A single phenylalanine sits just ahead of the glycine-rich tail of ThiS, a bacterial sulfur carrier protein and our target. Beside this aromatic ring lies a patch of beta sheet with small hydrophobic side chains in the middle and charged ones at the rim.

The target sequence: MNATVNGESIELPEGLTVATLLRHLGVRAERVAVERNGQVVKKVRHAEEQVSAGDVLEIVTFVGGG

The starting design, an 85-residue minibinder: SYEVTLSGLSPSPLRLLAIALVEILKEPDVDEDDEVIVTIKYADGSRKSFRVTLRELLDIVRANIKDMDKIIEKLRDFFERKAAQ

Computed backbone of the complex, before any changes:
Amino acid sequence: MNATVNGESIELPEGLTVATLLRHLGVRAERVAVERNGQVVKKVRHAEEQVSAGDVLEIVTFVGGG
Amino acid sequence: SYEVTLSGLSPSPLRLLAIALVEILKEPDVDEDDEVIVTIKYADGSRKSFRVTLRELLDIVRANIKDMDKIIEKLRDFFERKAAQ
């Protein structure tokens, strides 16, 4: 399926949640925020919020730090 | 140091950055003097990168903690100044 992530169209496996999408993209989950179709997806809902074809996702994460 | 990439300075990526910063405020033992490498990726494919301190970002959030729209506005203004340097 195709979705837009941070302004870029990408092909994704079917059946992803926000949590498994982040893993698929190699994004570490502890310092991340996600918006799906203009709505913030709270971190507690990442494991259950499903990603569908045509979704528009914005993802911001802090990488690194000690 | 930390790294963060924003898809422009529209409200959506800035809101998400603000949410992430609010969560960092809740973490124990964060070194606020640590640097953050900020990369802004513009629609034309160009990029600007610059270094700020985590404290500079957290100060904006703390000063406006109850007003997300103000945090977004202040982060945008801050990044626009840094990107212009």

All structures and outcomes here are computed rather than measured, so real binding may differ.

The binder lays its first helix across the sheet, with Leu16 at the center and Leu17, Ala20, Leu21 and Ile24 gathered around the target's Phe62. Its first strand and N-terminus form backbone hydrogen bonds with the target's Val63 and Gly65. Substitutions always refer to the binder, and each mutant is built on and compared with the template, meaning the best design so far.

We begin with S1I+E3S+I19V+L21F. Binder Ser1 and Glu3 supply those backbone bonds, Ile19 rests on the target's Ala33 and Val40, and Leu21 meets its Phe62. Against the template, this mutant is predicted to bind far worse. The backbone bonds survive and Phe21 still meets the ring, but Val19 loses target Val40, and binder Leu17 slips off Phe62. Looser helix packing is a plausible cause.

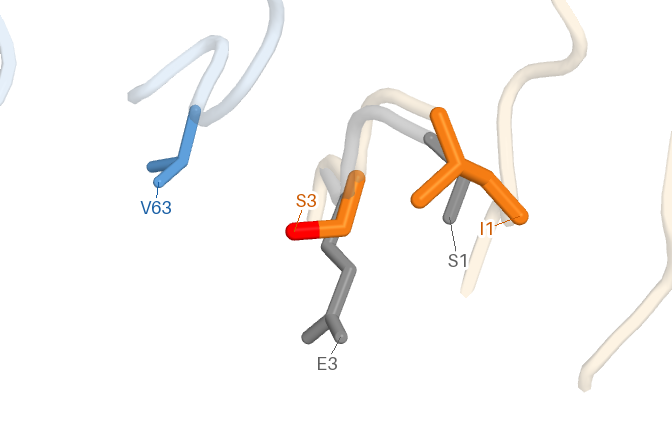
S1I and E3S near target Val63, with old side chains in gray, new ones in orange and target residues in blue. In every panel, a dashed line is a polar contact in that particular model; some don't hold up in repeat predictions, and the text doesn't count them.

In I19E+A20Y+I24M+V36A, binder Ile19 changes along with Ala20, Ile24 and Val36, which all touch target Phe62. The combination is expected to weaken binding greatly. No reliable placement emerges, so there are no new contacts to read. A charge against hydrophobic surface or a bulky tyrosine in alanine's space could each be responsible.

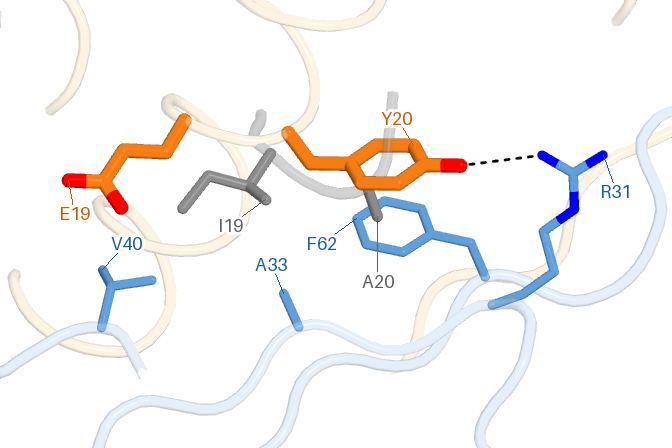
A20Y and I19E with target Arg31, Ala33, Val40 and Phe62.

I19M+L21V alters the isoleucine over target Ala33 and Val40 and the leucine against Phe62. Here the binder ends up with about the same predicted binding, and the template stays. Met19 keeps the Val40 contact, while Val21 only grazes Phe62 and binder Leu57 moves against it. Close packing from position 21 thus seems dispensable.

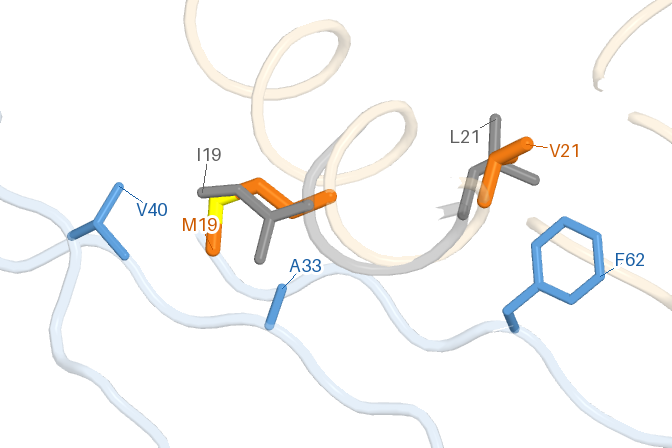
I19M and L21V with target Ala33, Val40 and Phe62.

E3Q removes the charge from a residue whose backbone pairs with target Val63. The binder carrying it roughly matches the template in modelled binding and is not adopted. Gln3 makes the same hydrogen bond, probably because strand pairing uses main-chain atoms that both residues share.

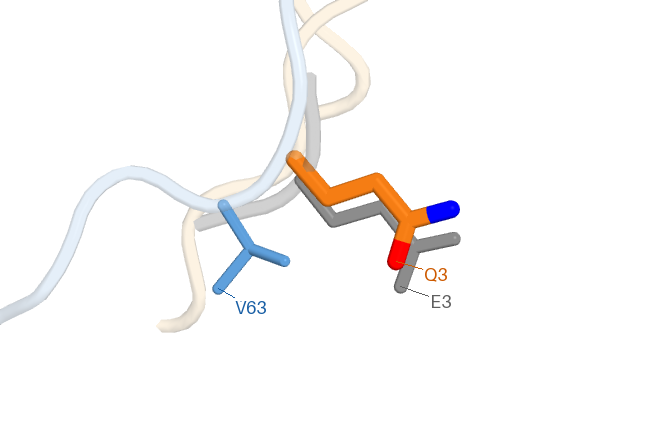
E3Q beside target Val63.

Consider I24Y+D34Q. Binder Ile24 lies against the target's Arg31 and Phe62, and Asp34 brushes its Gly65 and Gly66. Relative to the template, predicted binding is worse. Tyr24 keeps both partners, Gln34 leaves the tail, and binder Tyr2 and Ile19 lose target Gly65 and Ala33 respectively. These losses may outweigh a new salt bridge from binder Glu23 to target Lys43.

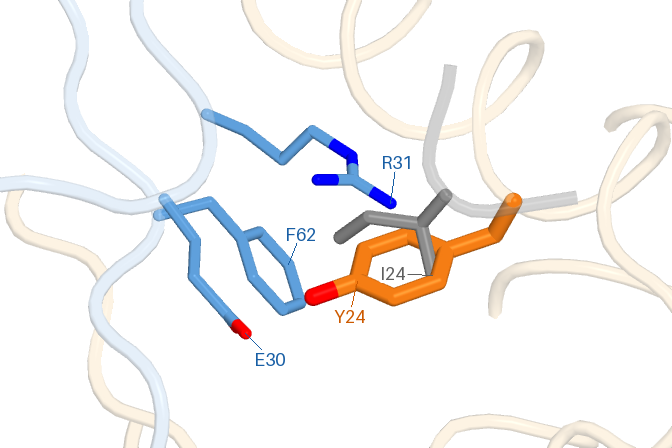
I24Y with target Glu30, Arg31 and Phe62.

Y2N+L57H replaces a tyrosine that hydrogen-bonds to target Arg31 and covers Phe62, Gly64 and Gly65, plus a leucine at the edge of Phe62. The pair is expected to weaken binding sharply. Asn2 only skims the target, and His57 has no lasting contact. Glycines leave their backbone open to a flat ring, and asparagine probably offers too little surface to stand in for one.

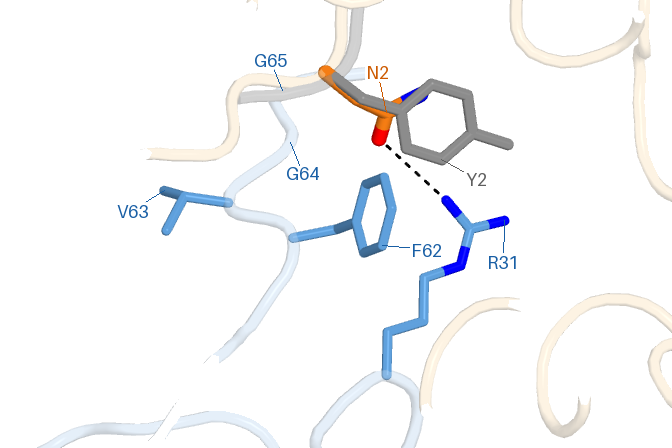
Y2N with target Arg31 and Phe62 through Gly65.

In P13E+I24T, the proline lightly touches target Glu58 and Val60, and the isoleucine again sits on Arg31 and Phe62. The binder ends up far worse in predicted binding, with no dependable docked arrangement. Glu13 may be repelled by target Glu58, and threonine gives the ring less hydrocarbon to lean on, but we cannot separate the two effects.

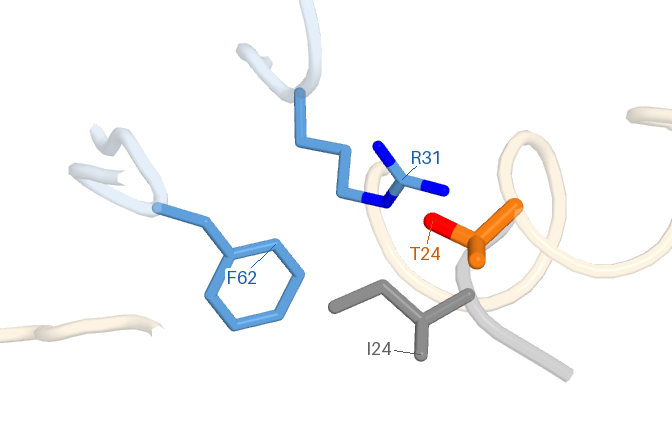
I24T with target Arg31 and Phe62.

S7L+L17V changes a serine loosely adjoining target Asn6 and Glu58, and a leucine spanning target Val60 and Phe62. This mutant falls far short of the template in computed binding. Leu7 settles against Asn6, but binder Val17 and Leu6 both lose Val60, and Tyr2 comes away from target Phe62 and Gly65. Valine may be too short to bridge the hydrophobic patch.

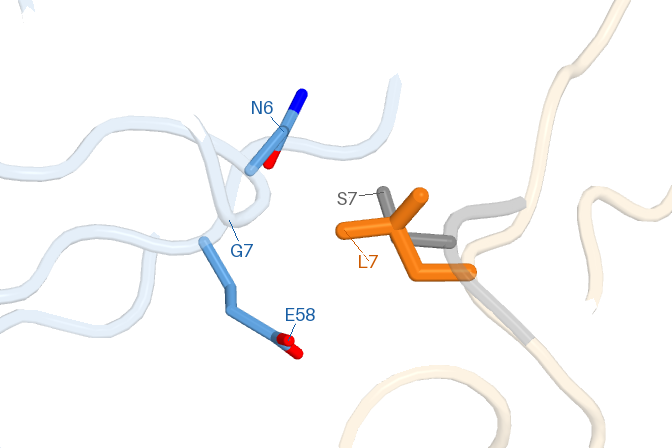
S7L with target Asn6, Gly7 and Glu58.

Now take S1Q+Y2T+V4S+L54Y. Binder Ser1 and Tyr2 hold the target's tail, while Val4 grazes its Val60 and Thr61, and Leu54 its Phe62. Compared with the template, the mutant is predicted to bind much worse. Ser4 hydrogen-bonds to the backbone of target Thr61, and Tyr54 reaches target Arg31 and Phe62, yet Gln1 and Thr2 make no stable contact. The gains apparently cannot repay the release of the tail.

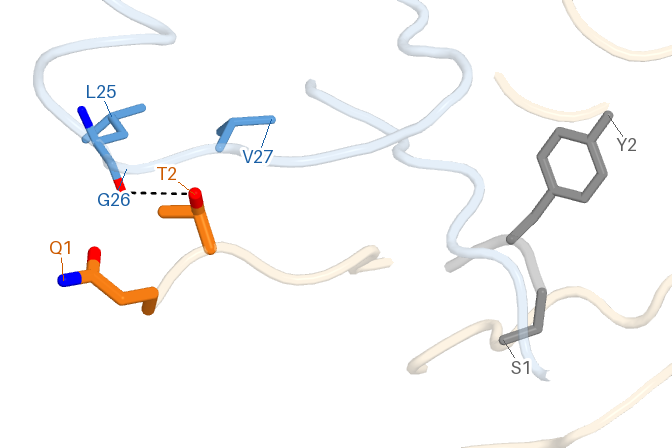
Y2T and S1Q with target Leu25, Gly26 and Val27, the old binder overlaid on the new pose.

E3W+S12N+L16K+E27D involves binder Leu16, which nestles among target Ala33, Val34, Glu35, Glu58, Ile59 and Val60. Binder Glu3, Ser12 and Glu27 bond to target Val63, Glu35 and Arg31 respectively. The set is expected to weaken binding severely, and no trustworthy complex results. Burying lysine's charge is a likely cost even with glutamates nearby, although the other substitutions may contribute.

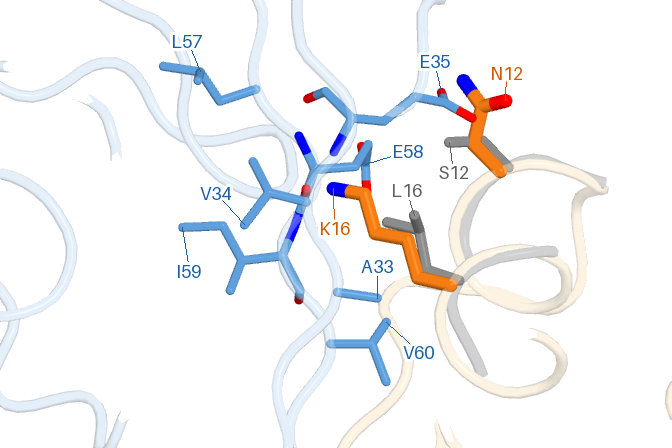
L16K and S12N overlaid on the earlier design's pose, with target Ala33 through Glu35 and Leu57 through Val60.

L17F+D34E revisits the leucine on target Val60 and Phe62 and the aspartate near the terminal glycines. The binder ends up with better predicted binding, and this mutant becomes the template. Phe17 keeps both partners, and Glu34 now rests against target Gly65. A broader aromatic surface, a longer reach to the tail, or both could account for the gain.

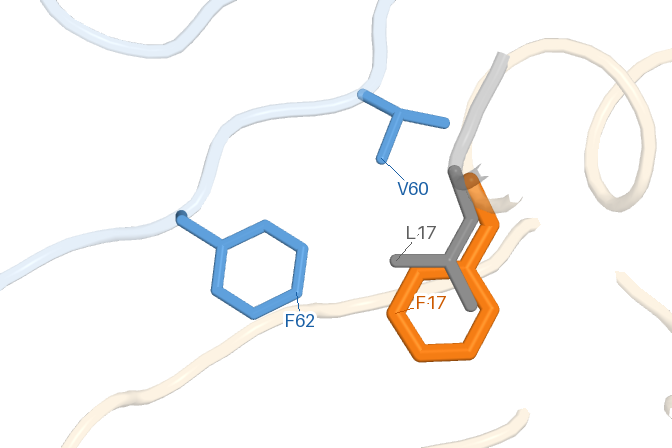
L17F with target Val60 and Phe62.

E3V+L6Y alters the binder's first strand, where Glu3 pairs with target Val63 and Leu6 touches target Val60. The binder carrying both greatly underperforms the template in modelled binding. Neither new residue holds a contact, and binder Tyr2 shifts from target Arg31 and Gly65 toward Val63. Since serine and glutamine both preserved the pairing at position 3, the bulk of Tyr6 may be displacing the strand, though valine is not cleared.

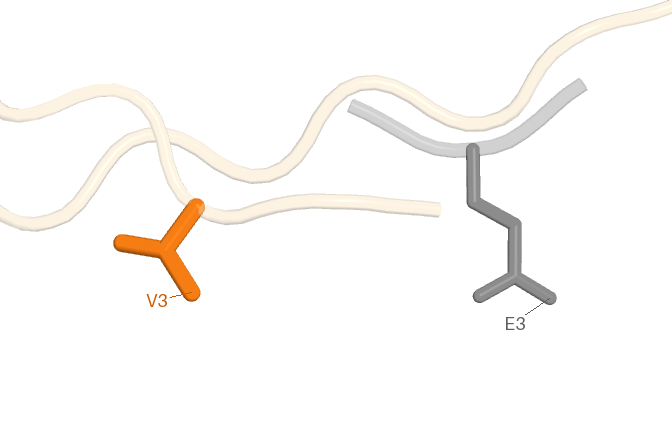
E3V with the old binder overlaid on the new pose and no target residue near enough to draw.

In S7A+L16E+I24V+E27K, binder Ser7 now touches target Asn6, Leu16 fills the central patch, Ile24 meets target Arg31 and Phe62, and Glu27 pairs with that arginine. Versus the template, predicted binding is far worse, and the binder finds no convincing position. Electrostatics suggests why: Glu16 would face target Glu35 and Glu58, while Lys27 would face another positive charge.

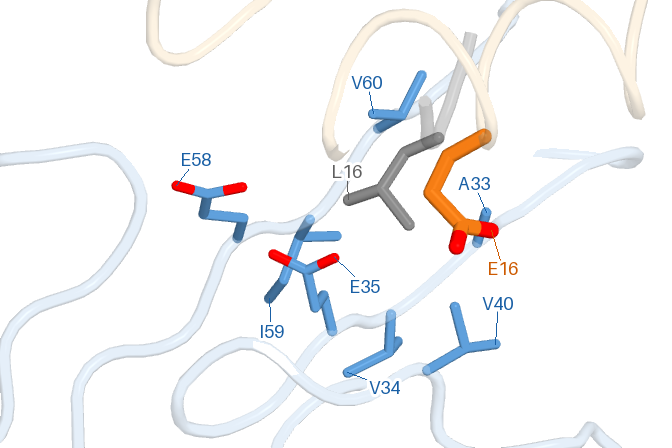
L16E with target Ala33 through Glu35, Val40 and Glu58 through Val60.

S7T+P13Q+A63E+E73S changes the serine on target Asn6, the proline near target Glu58 and Val60, and two residues with no persistent target contact. It is expected to improve binding, and all four substitutions enter the template. Thr7 stays on Asn6, Gln13 hydrogen-bonds to Asn6 and Glu58, and binder Glu63 and Ser73 remain off the interface. The glutamine amide, both donor and acceptor, is an attractive explanation, but it is not tested alone.

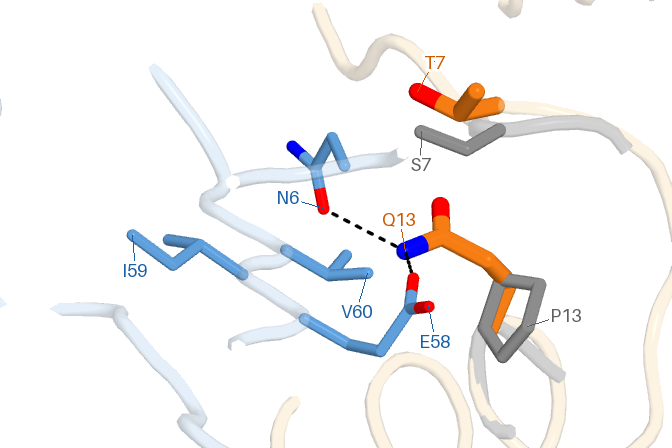
P13Q and S7T with target Asn6, Glu58, Ile59 and Val60.

Q13R exchanges that amide, bonded to target Asn6 and Glu58, for a positive charge. The binder ends up far worse in computed binding. Arg13 does form salt bridges with target Glu35 and Glu58, but binder Ser12 loses its bond to Glu35, and binder Thr7 and Tyr2 lose target Asn6 and Phe62. The longer side chain seems to win its salt bridges by disturbing the wider fit.

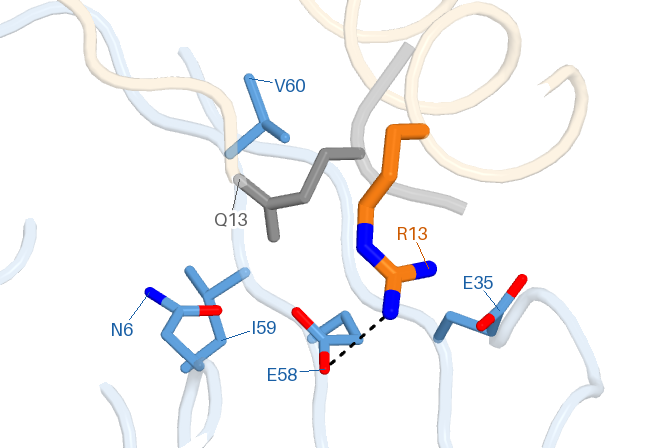
Q13R with target Asn6, Glu35 and Glu58 through Val60.

L16H+V36E replaces the central leucine and a valine that now only skirts target Phe62. This mutant trails the template by a wide margin in predicted binding, and its placement is uncertain. As with lysine and glutamate, a polar side chain at position 16 probably suits the patch poorly, though each was tried alongside other substitutions.

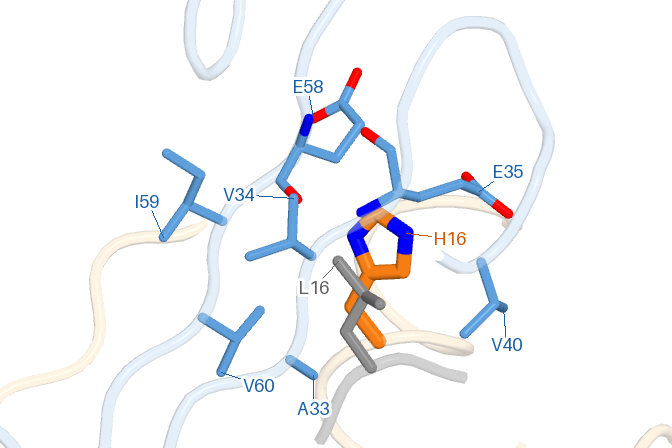
L16H with target Ala33 through Glu35, Val40 and Glu58 through Val60.

A20L enlarges an alanine that touches target Phe62. Against the template, it is predicted to bind better, and it is kept. Leu20 trades that contact for target Arg31, Val32, Ala33, Val60 and Thr61, and binder Glu23 gains a salt bridge to target Lys43. Binder Tyr2, Ile19 and Leu21 give up packing against target Arg31, Ala33 and Phe62 respectively. Leucine likely fills space over the sheet that alanine left empty.

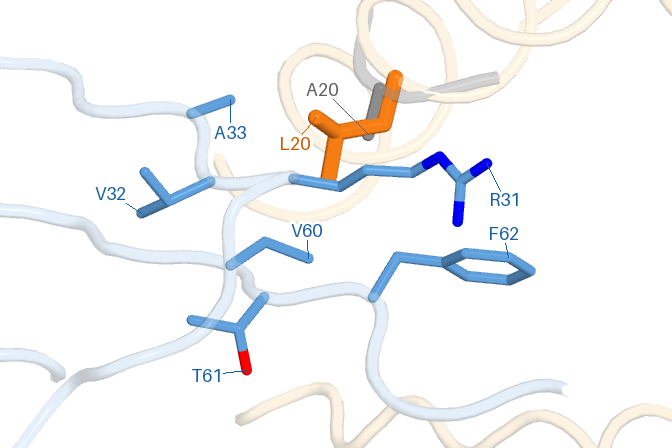
A20L with target Arg31 through Ala33 and Val60 through Phe62.

The best design therefore carries S7T+P13Q+L17F+A20L+D34E+A63E+E73S. It is predicted to bind far better than the start, and its interface is modelled with confidence.

Its sequence: SYEVTLTGLSPSQLRLFAILLVEILKEPDVDEDEEVIVTIKYADGSRKSFRVTLRELLDIVRENIKDMDKIISKLRDFFERKAAQ

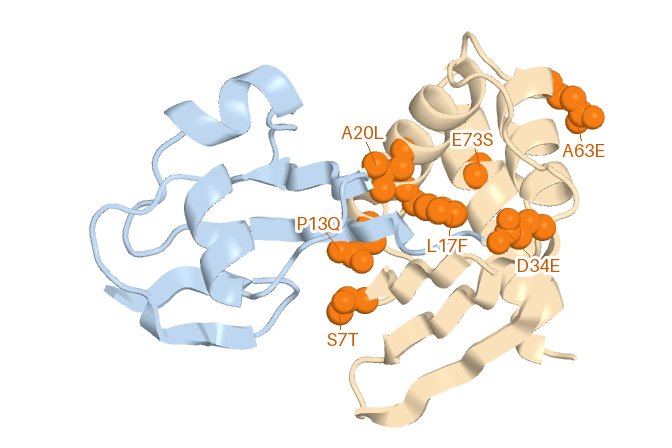
The final complex, with the target in pale blue, the binder in pale orange and side chains that differ from the start as orange spheres.

What the predictions favor against ThiS is a helix with a well-filled hydrophobic face: binder Leu16 and Leu20 on the sheet, Phe17 across target Val60 and Phe62, Ile24 beside the ring, and a side chain at 19 long enough to reach target Val40. Around this core they favor polar partners, with a neutral amide at binder position 13 for target Asn6 and Glu58, binder Ser12 and Arg15 for target Glu35, and glutamates at 23 and 27 for target Lys43 and Arg31. The target's tail is best held by backbone bonds from binder positions 1 and 3, an aromatic ring at 2 and Glu34 alongside.

The predictions disfavor arginine at 13, the one loss traced to a single substitution. More tentatively, they argue against polar or charged residues on the hydrophobic face, like charges meeting at the rim, smaller side chains at 2 or 17, and tyrosine at 6 or 24.